# Tuning a minibinder against a sigma factor sensor

The target is the sensor of an ECF-type sigma factor from the FCB group of bacteria: MKMNRFILIIAILNISYTLGQEGKMSFERLKAIKMTFITEKIGLNENEEAFFWRIYNDYEKKIYERSSQKIRSIRKKYFKEIDNISSLEAYKAINQMNNLEHLALELKEKRDLKLLDSLSPNKVLKVQHAEYRFKREMIFKIIKKTNQEAQKQ

The starting design is a 69-residue minibinder: MTFKDLTRKELIGVIFTVLDTYSTPKEDAEKVAELKSMVKKFTKKQLISVLEQWVRKTGEDALELAGLV

Structure prediction before any mutation:
């Protein structure tokens, strides 16, 4: 049984990659890689894993849809014409983006409070540490791999 | 704006910003310096590939992080 789930996870990742679906399939593969990394760093038991990923993924989606995506849309609309925007529109854009940034922080705080319902404060801090470490590990690994390939001539 | 629109020097600057943002000065100083030395030797194509892979794997916006968008 345990080997069948591992094979299934590998098969799902390979299917997503081979289907060639652009951002959508690439996003799901990225999510799986991130999930594997975070799970290994935190040390979650079986019950904690399902609880954690339900809450974590729900709030990642909320932050993306309610804040990050909207901020990018505002930037796309106004930064292209930054030298030509009226003062009234500039005030509106400033307030909109600041409010959206505040919402993202509020959602992250709510996520962490919900995680604290069942996870120790130490495990919740490890989540934040694992998110930070994932971004670092990826850039370190990519640079090292690129350098090794460059030296093989 | 894409990575292809940047010069080689600007691409190095973006990668250095990523390294500095996600590294701790005490813990990572030697490793970051080593990686920066490698990055300075990369071609423009290799620099773009590094950033594209990192953006893909992390979901971060490297141009925004570097203050370019």
């Amino acid at each position: 049984m345990k080997m069948n789930r591992f094979i299934l996870i590998i098969a799902i990742l390979n299917i997503s990659y081979t289907l060639g679906q652009e951002g959508k399939m690439s996003f799901e593969r990225l999510k799986a890689i991130k999930m594997t990394f975070i799970t290994e760093k935190i040390g979650l038991n079986e019950n904690e894993e399902a609880f954690f990923w339900r809450i974590y993924n729900d709030y990642e989606k909320k932050i993306y849809e309610r804040s990050s995506q909207k901020i990018r849309s505002i930037r796309k609309k106004y930064f292209k014409e930054i030298d030509n925007i009226s003062s009234l529109e500039a005030y509106k854009a400033i307030n909109q983006m600041n409010n959206l940034e505040h919402l993202a922080l509020e959602l992250k705080e709510k996520r962490d409070l919900k995680l604290l319902d069942s996870l120790s404060p130490n495990k919740v801090l490890k989540v934040q540490h694992a998110e930070y470490r994932f971004k670092r590990e990826m850039i370190f690994k990519i640079i090292k791999k690129t350098n090794q390939e460059a030296q093989k001539q | 704006m894409t990575f292809k629109d940047l010069t080689r020097k600007e691409l190095i600057g973006v990668i250095f910003t990523v390294l500095d943002t996600y590294s701790t000065p005490k813990e990572d100083a030697e490793k970051v310096a080593e990686l920066k030395s490698m990055v300075k030797k990369f071609t423009k194509k290799q620099l773009i590939s590094v950033l594209e892979q990192w953006v893909r794997k992390t979901g971060e916006d490297a141009l925004e992080l570097a203050g370019l968008v």

The site centres on a target helix with a hydrophobic face of M138, I139, F140, I142 and I143, bordered by positively charged K135, R136 and K144. Binder residues L19, L35, V39, V50 and W54 help cover this face, while the binder's fourth helix lies near target R75.

All structures and binding changes here are computed, and none is confirmed by experiment. Each variant is compared with its parent, the best design so far, and mutations always refer to the binder.

## 1. I15L/Y22F/E60L

Does I15L/Y22F/E60L give the target a stronger partner than the parent?

Result: No, a weaker one is predicted, so the parent stays.

L15 sits more closely against target I139 and I143. However, F22 lacks the backbone hydrogen bond that Y22 makes to target Y132, and uncharged L60 cannot keep E60's salt bridge to target K135. The polar losses may outweigh the added hydrophobic contact.

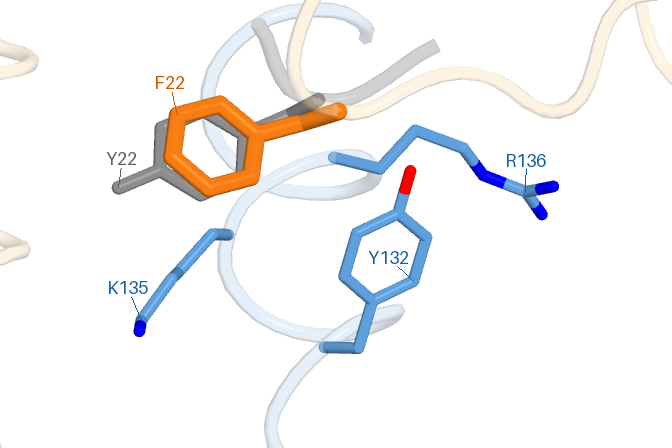
Y22F beside target Y132, K135 and R136, with the old side chain gray, the new one orange and target residues blue. The close-ups each come from a single predicted structure, whose polar contacts are dashed; only those that persist from model to model count as bonds in the text.

## 2. K31E/E64K

Is K31E/E64K expected to enhance or reduce affinity?

Result: It is expected to enhance it, and this variant becomes the parent.

K31 holds a positive charge near target K144, and E31 turns that likely repulsion into a salt bridge while still touching target F140. Position 64 trades its salt bridge to target R75 for one to target E101, although R75 is now a nearby like charge. Either reversal could supply the gain.

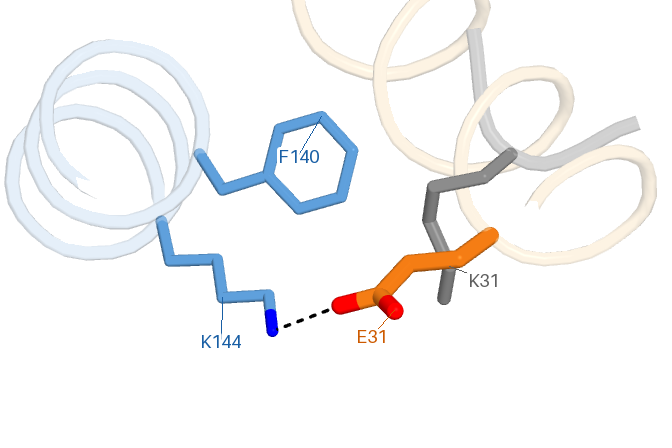
K31E with target F140 and K144.

## 3. E27W/V39W/R56V

Is the binder improved by E27W/V39W/R56V?

Result: It appears not; predicted binding is far worse, and the variant is dropped.

In the parent, E27 forms a salt bridge with target R133, V39 rests against target I143, and R56 grazes target L30. The variant cannot be placed reliably, so its contacts are unknown. Losing the charge pair or crowding position 39 with tryptophan are plausible causes.

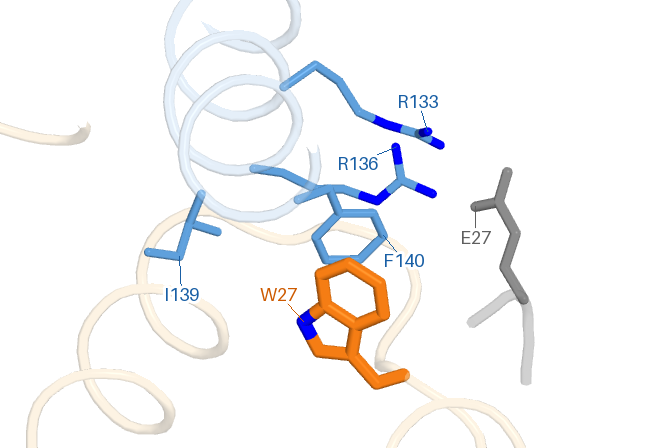
E27W overlaid on the parent's pose, near target R133, R136, I139 and F140.

## 4. L19Q/W54D

L19Q/W54D: good idea or bad idea for binding?

Result: Bad idea; modelled binding drops sharply, and the parent stands.

L19 and W54 together cover much of the target's hydrophobic face, and W54 also hydrogen-bonds to the backbone of target K135. No trustworthy arrangement emerges for the variant. Polar glutamine and charged aspartate are costly to bury and probably suit this oily surface poorly.

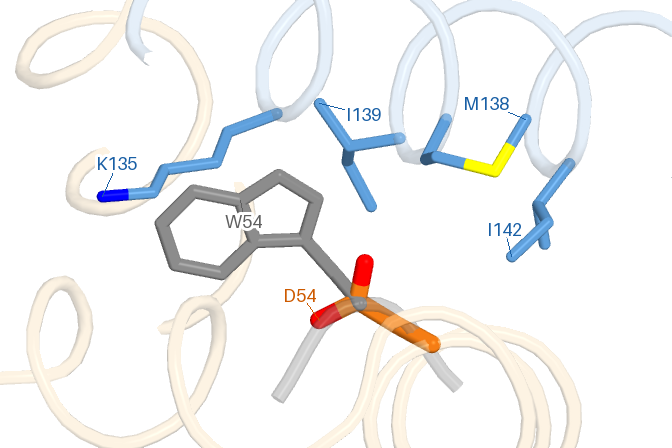
W54D with target K135, M138, I139 and I142.

## 5. E31A/D61R

Is E31A/D61R deleterious to binding?

Result: Yes, it is predicted to be severely deleterious, and neither mutation is kept.

The variant removes the acids that pair with target K144 and R75, and position 61 becomes positive. With no dependable model of the complex, lost attraction and new repulsion near target R75 remain an inference.

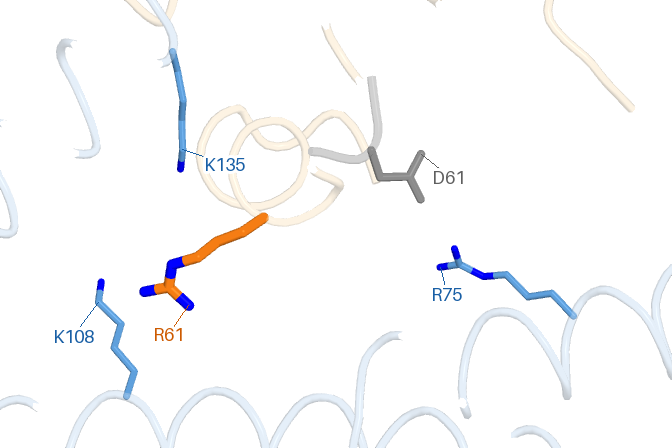
D61R overlaid on the parent's pose, near target R75, K108 and K135.

## 6. L35V/G59Y

Does the target get a stronger partner with L35V/G59Y?

Result: No, the computed partner is weaker, so it is set aside.

V35 still reaches target F140, I143 and K144. G59 only brushes target R72, whereas Y59 lies against it and target Y64. Elsewhere, binder D28 gains a salt bridge to target R133 but leaves target F140, and binder K57 leaves target M138. These mixed shifts do not clearly explain the decline.

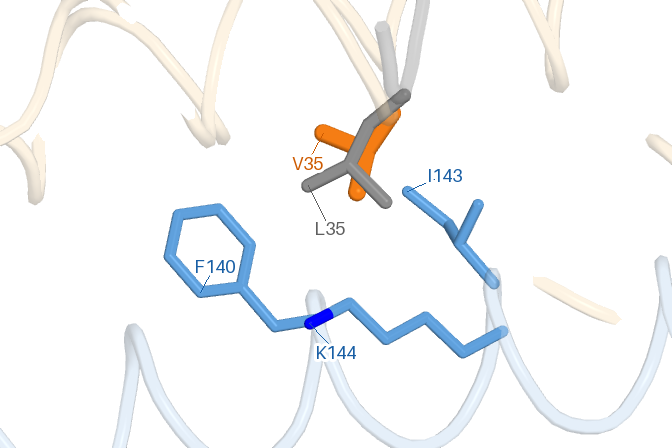
L35V with target F140, I143 and K144.

## 7. K57M/T58I

Should we expect K57M/T58I to raise or lower affinity?

Result: Lower affinity is expected, and the parent is retained.

M57 keeps the lysine's neighbours, target L30, M138 and I142. Position 58 moves from target K135 and M138 to I139, binder W54 gains a hydrogen bond to that residue's backbone, and binder L19 loses touch with it. The larger isoleucine may be nudging the interface out of register.

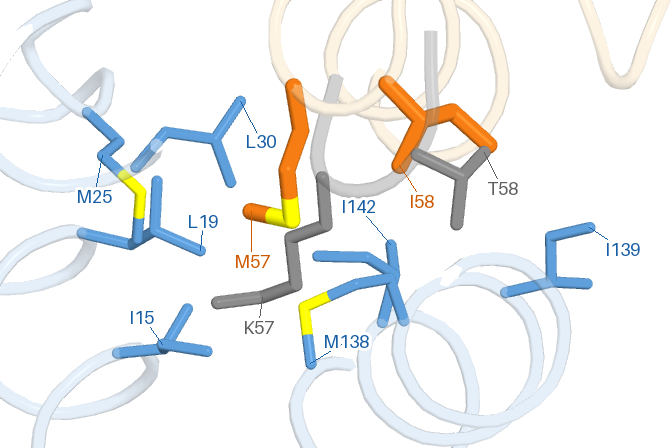
K57M/T58I among target residues including L30, M138, I139 and I142.

## 8. M38Q/K57M

Does M38Q/K57M improve the binder?

Result: It appears so; predicted binding strengthens, making this the new parent.

Q38 keeps target N147 but gives up target I143. M57 now adds target I33 to its hydrophobic surroundings, which plausibly suit methionine better than lysine. Nearby, binder R56 gains a hydrogen bond to the backbone of target M25, and binder T58 meets target F134. This casts suspicion on T58I in variant 7, though K57M is not tested alone.

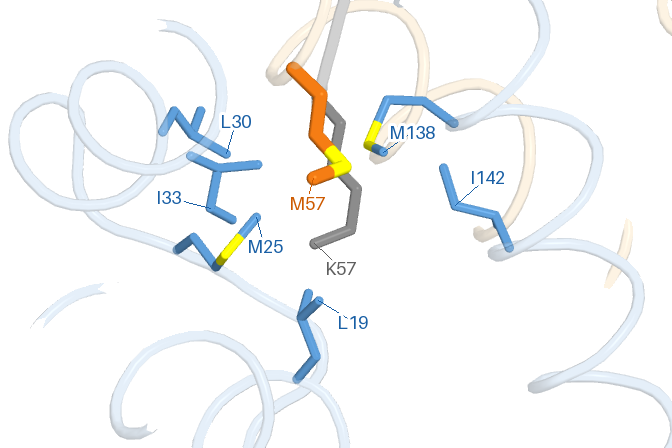
K57M among target residues including L30, I33, M138 and I142.

## 9. L19R/V50L

Is L19R/V50L a good or bad move for binding?

Result: A bad one; computed affinity falls steeply, and the variant is discarded.

In the parent, L19 nestles against target I139, F140 and I143, and V50 against target I142 and T146. The variant's placement is uncertain. As in variant 4, a polar replacement for L19 is a likely culprit, but the larger L50 could also crowd the interface.

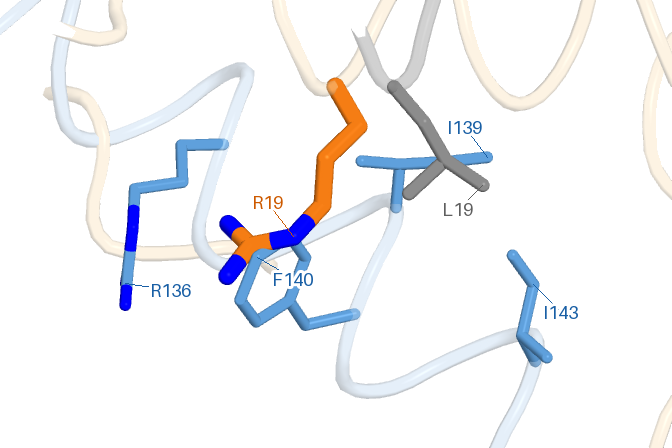
L19R overlaid on the parent's pose, near target R136, I139, F140 and I143.

## 10. Q46D/W54Y

Does Q46D/W54Y harm binding?

Result: No, it is predicted to be about neutral. The parent stays.

D46 touches target T146 as glutamine does. Y54 remains against target K135 and I139, but loses tryptophan's hydrogen bond and its reach to target M138 and I142. An aromatic ring may be enough here, unless D46 is compensating.

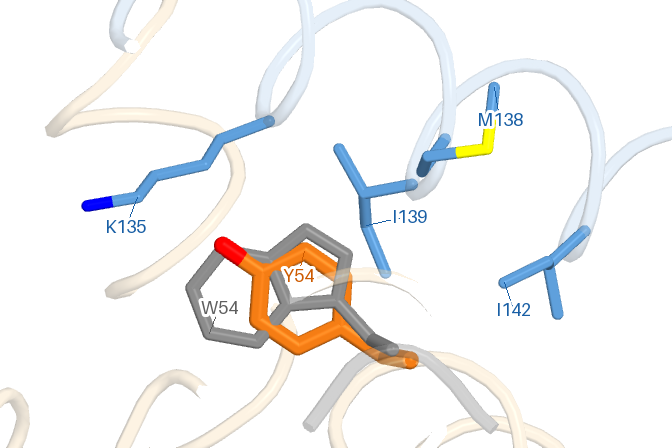
W54Y with target K135, M138, I139 and I142.

## 11. W54Y/L68F

Does W54Y/L68F make a stronger partner for the target?

Result: No, a roughly equivalent one is predicted, so the parent is unchanged.

Y54 again lacks the hydrogen bond to the backbone of target K135, though this time it keeps target M138. Neither leucine nor phenylalanine at 68 engages the target consistently. This supports the idea that tryptophan's hydrogen bond is dispensable.

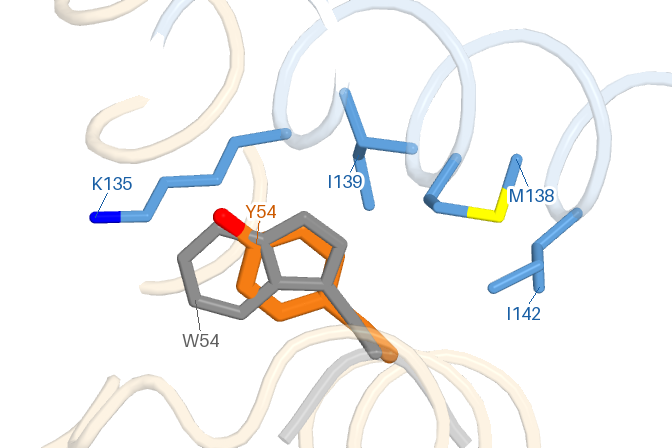
W54Y in this variant, beside target K135, M138, I139 and I142.

## 12. V50A/K64E

Is V50A/K64E likely to be affinity-enhancing or affinity-reducing?

Result: It is expected to be reducing, and is not carried forward.

Alanine scarcely reaches target I142 and T146, which valine covers. E64 loses the salt bridge to target E101 without recovering its original one to target R75. Both looser packing and the missing charge pair could contribute.

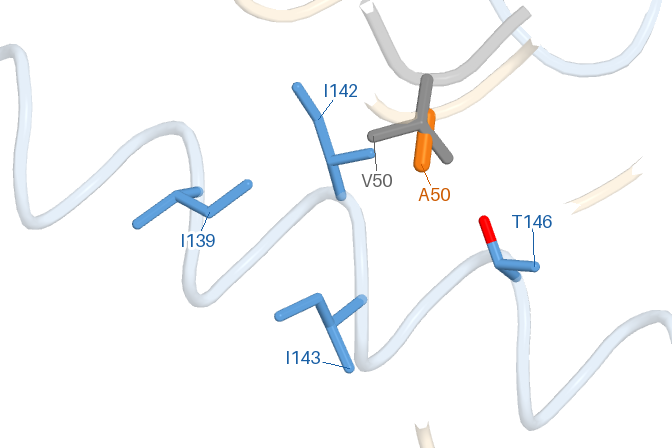
V50A with target I139, I142, I143 and T146.

## 13. Q38F/D61W

Is the binder any better with Q38F/D61W?

Result: Apparently not; modelled binding worsens, and the parent remains.

F38 adds contact with target I143 while keeping target N147. W61, however, forfeits aspartate's salt bridge to target R75 and finds no lasting partner. That loss probably outweighs the extra hydrophobic contact.

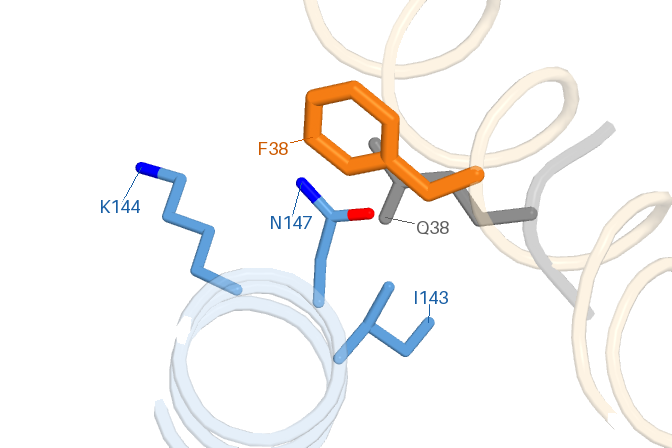
Q38F with target I143, K144 and N147.

## 14. F42M/V55S

F42M/V55S: good or bad for binding?

Result: Neither, really. Predicted binding holds steady, and the parent is kept.

M42 preserves phenylalanine's contact with target I143 and T146, though not N147. Position 55 stays off the interface as either valine or serine. A flexible hydrophobic side chain seems an adequate substitute for the ring at 42.

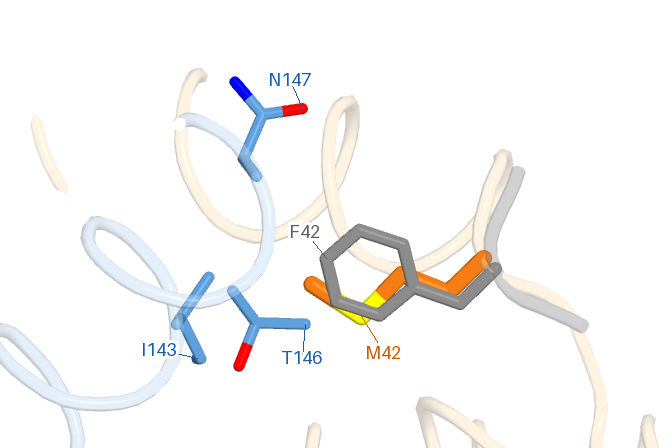
F42M with target I143, T146 and N147.

## 15. I15A/Q53S/D61W

Is I15A/Q53S/D61W detrimental to binding?

Result: Yes, it is computed to be detrimental, so these mutations are left behind.

A15 loses a marginal contact with target I143, while S53 still meets target I142. W61 now leans against target R75 but cannot form a salt bridge. Every variant that replaces D61 has fared worse, suggesting that its charge matters, although each carries other mutations.

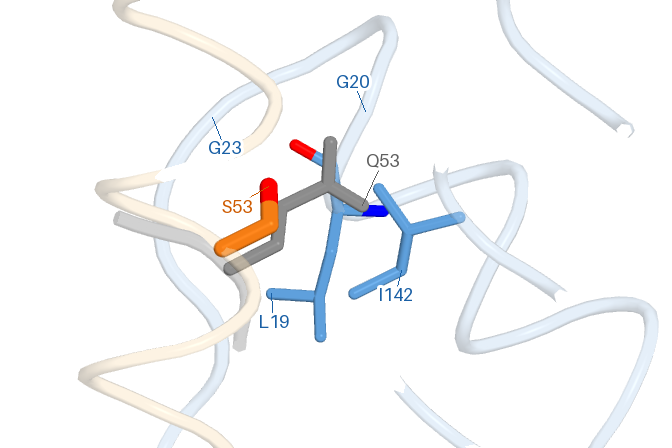
Q53S with target L19, G20, G23 and I142.

## 16. Q38M/L68F/V69R

Does Q38M/L68F/V69R offer the target a stronger partner than the parent?

Result: Yes, a stronger one is predicted, and all three mutations are kept.

V69 touches target R75 and F79. The longer R69 lies along target F79 and M97, hydrogen-bonds to target N98, forms a salt bridge with target E101 and makes a backbone hydrogen bond to target R75. Restored M38 regains target I143, while F68 only skims target R75. Arginine looks like the main contributor, but this variant does not isolate it.

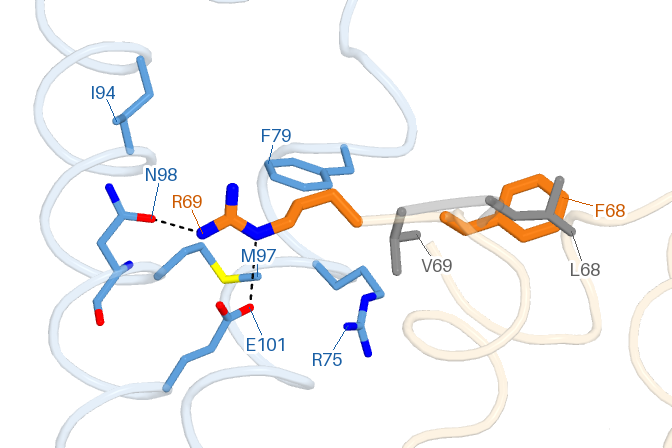
L68F/V69R with target R75, F79, I94, M97, N98 and E101.

## The resulting design

Variant 16 is the best overall and is predicted to bind far better than the start, with a confidently modelled interface. Its net mutations are K31E/K57M/E64K/L68F/V69R.

Its sequence is: MTFKDLTRKELIGVIFTVLDTYSTPKEDAEEVAELKSMVKKFTKKQLISVLEQWVRMTGEDALKLAGFR

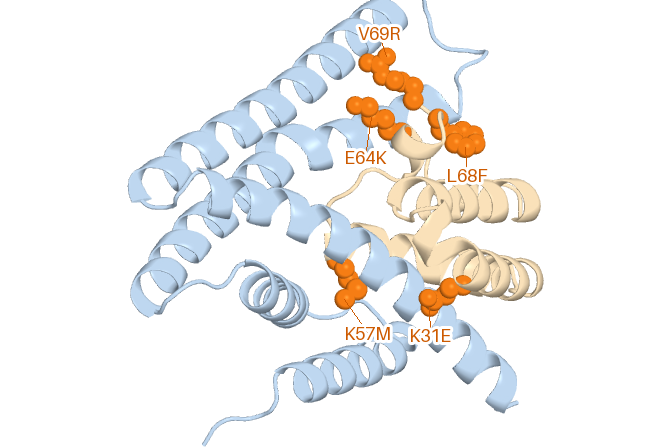
The whole final complex, with the target pale blue, the binder pale orange and side chains that differ from the start as orange spheres.

## What this target wants

Because every variant combines mutations, the preferences of single positions are inferences. At the centre, the predictions favor hydrophobic cover for the target face from M138 to I143, supplied by binder L19, L35, V39, V50, W54 and M57. Tyrosine seems tolerated at 54 and methionine at 42, while both methionine and glutamine at 38 appear in improved designs.

Around the edge, they favor complementary charges: acids at binder positions 31, 60 and 61 for target K144, K135 and R75, respectively, and basic side chains at 64 and 69 for target E101. Arginine at 69 also offers length and hydrogen bonding.

They argue against polar or charged residues at binder position 19, aspartate at 54, and removing the acids that pair with the target. Shrinking L35 or V50, or enlarging V39, T58 or G59, also accompanies weaker predicted binding.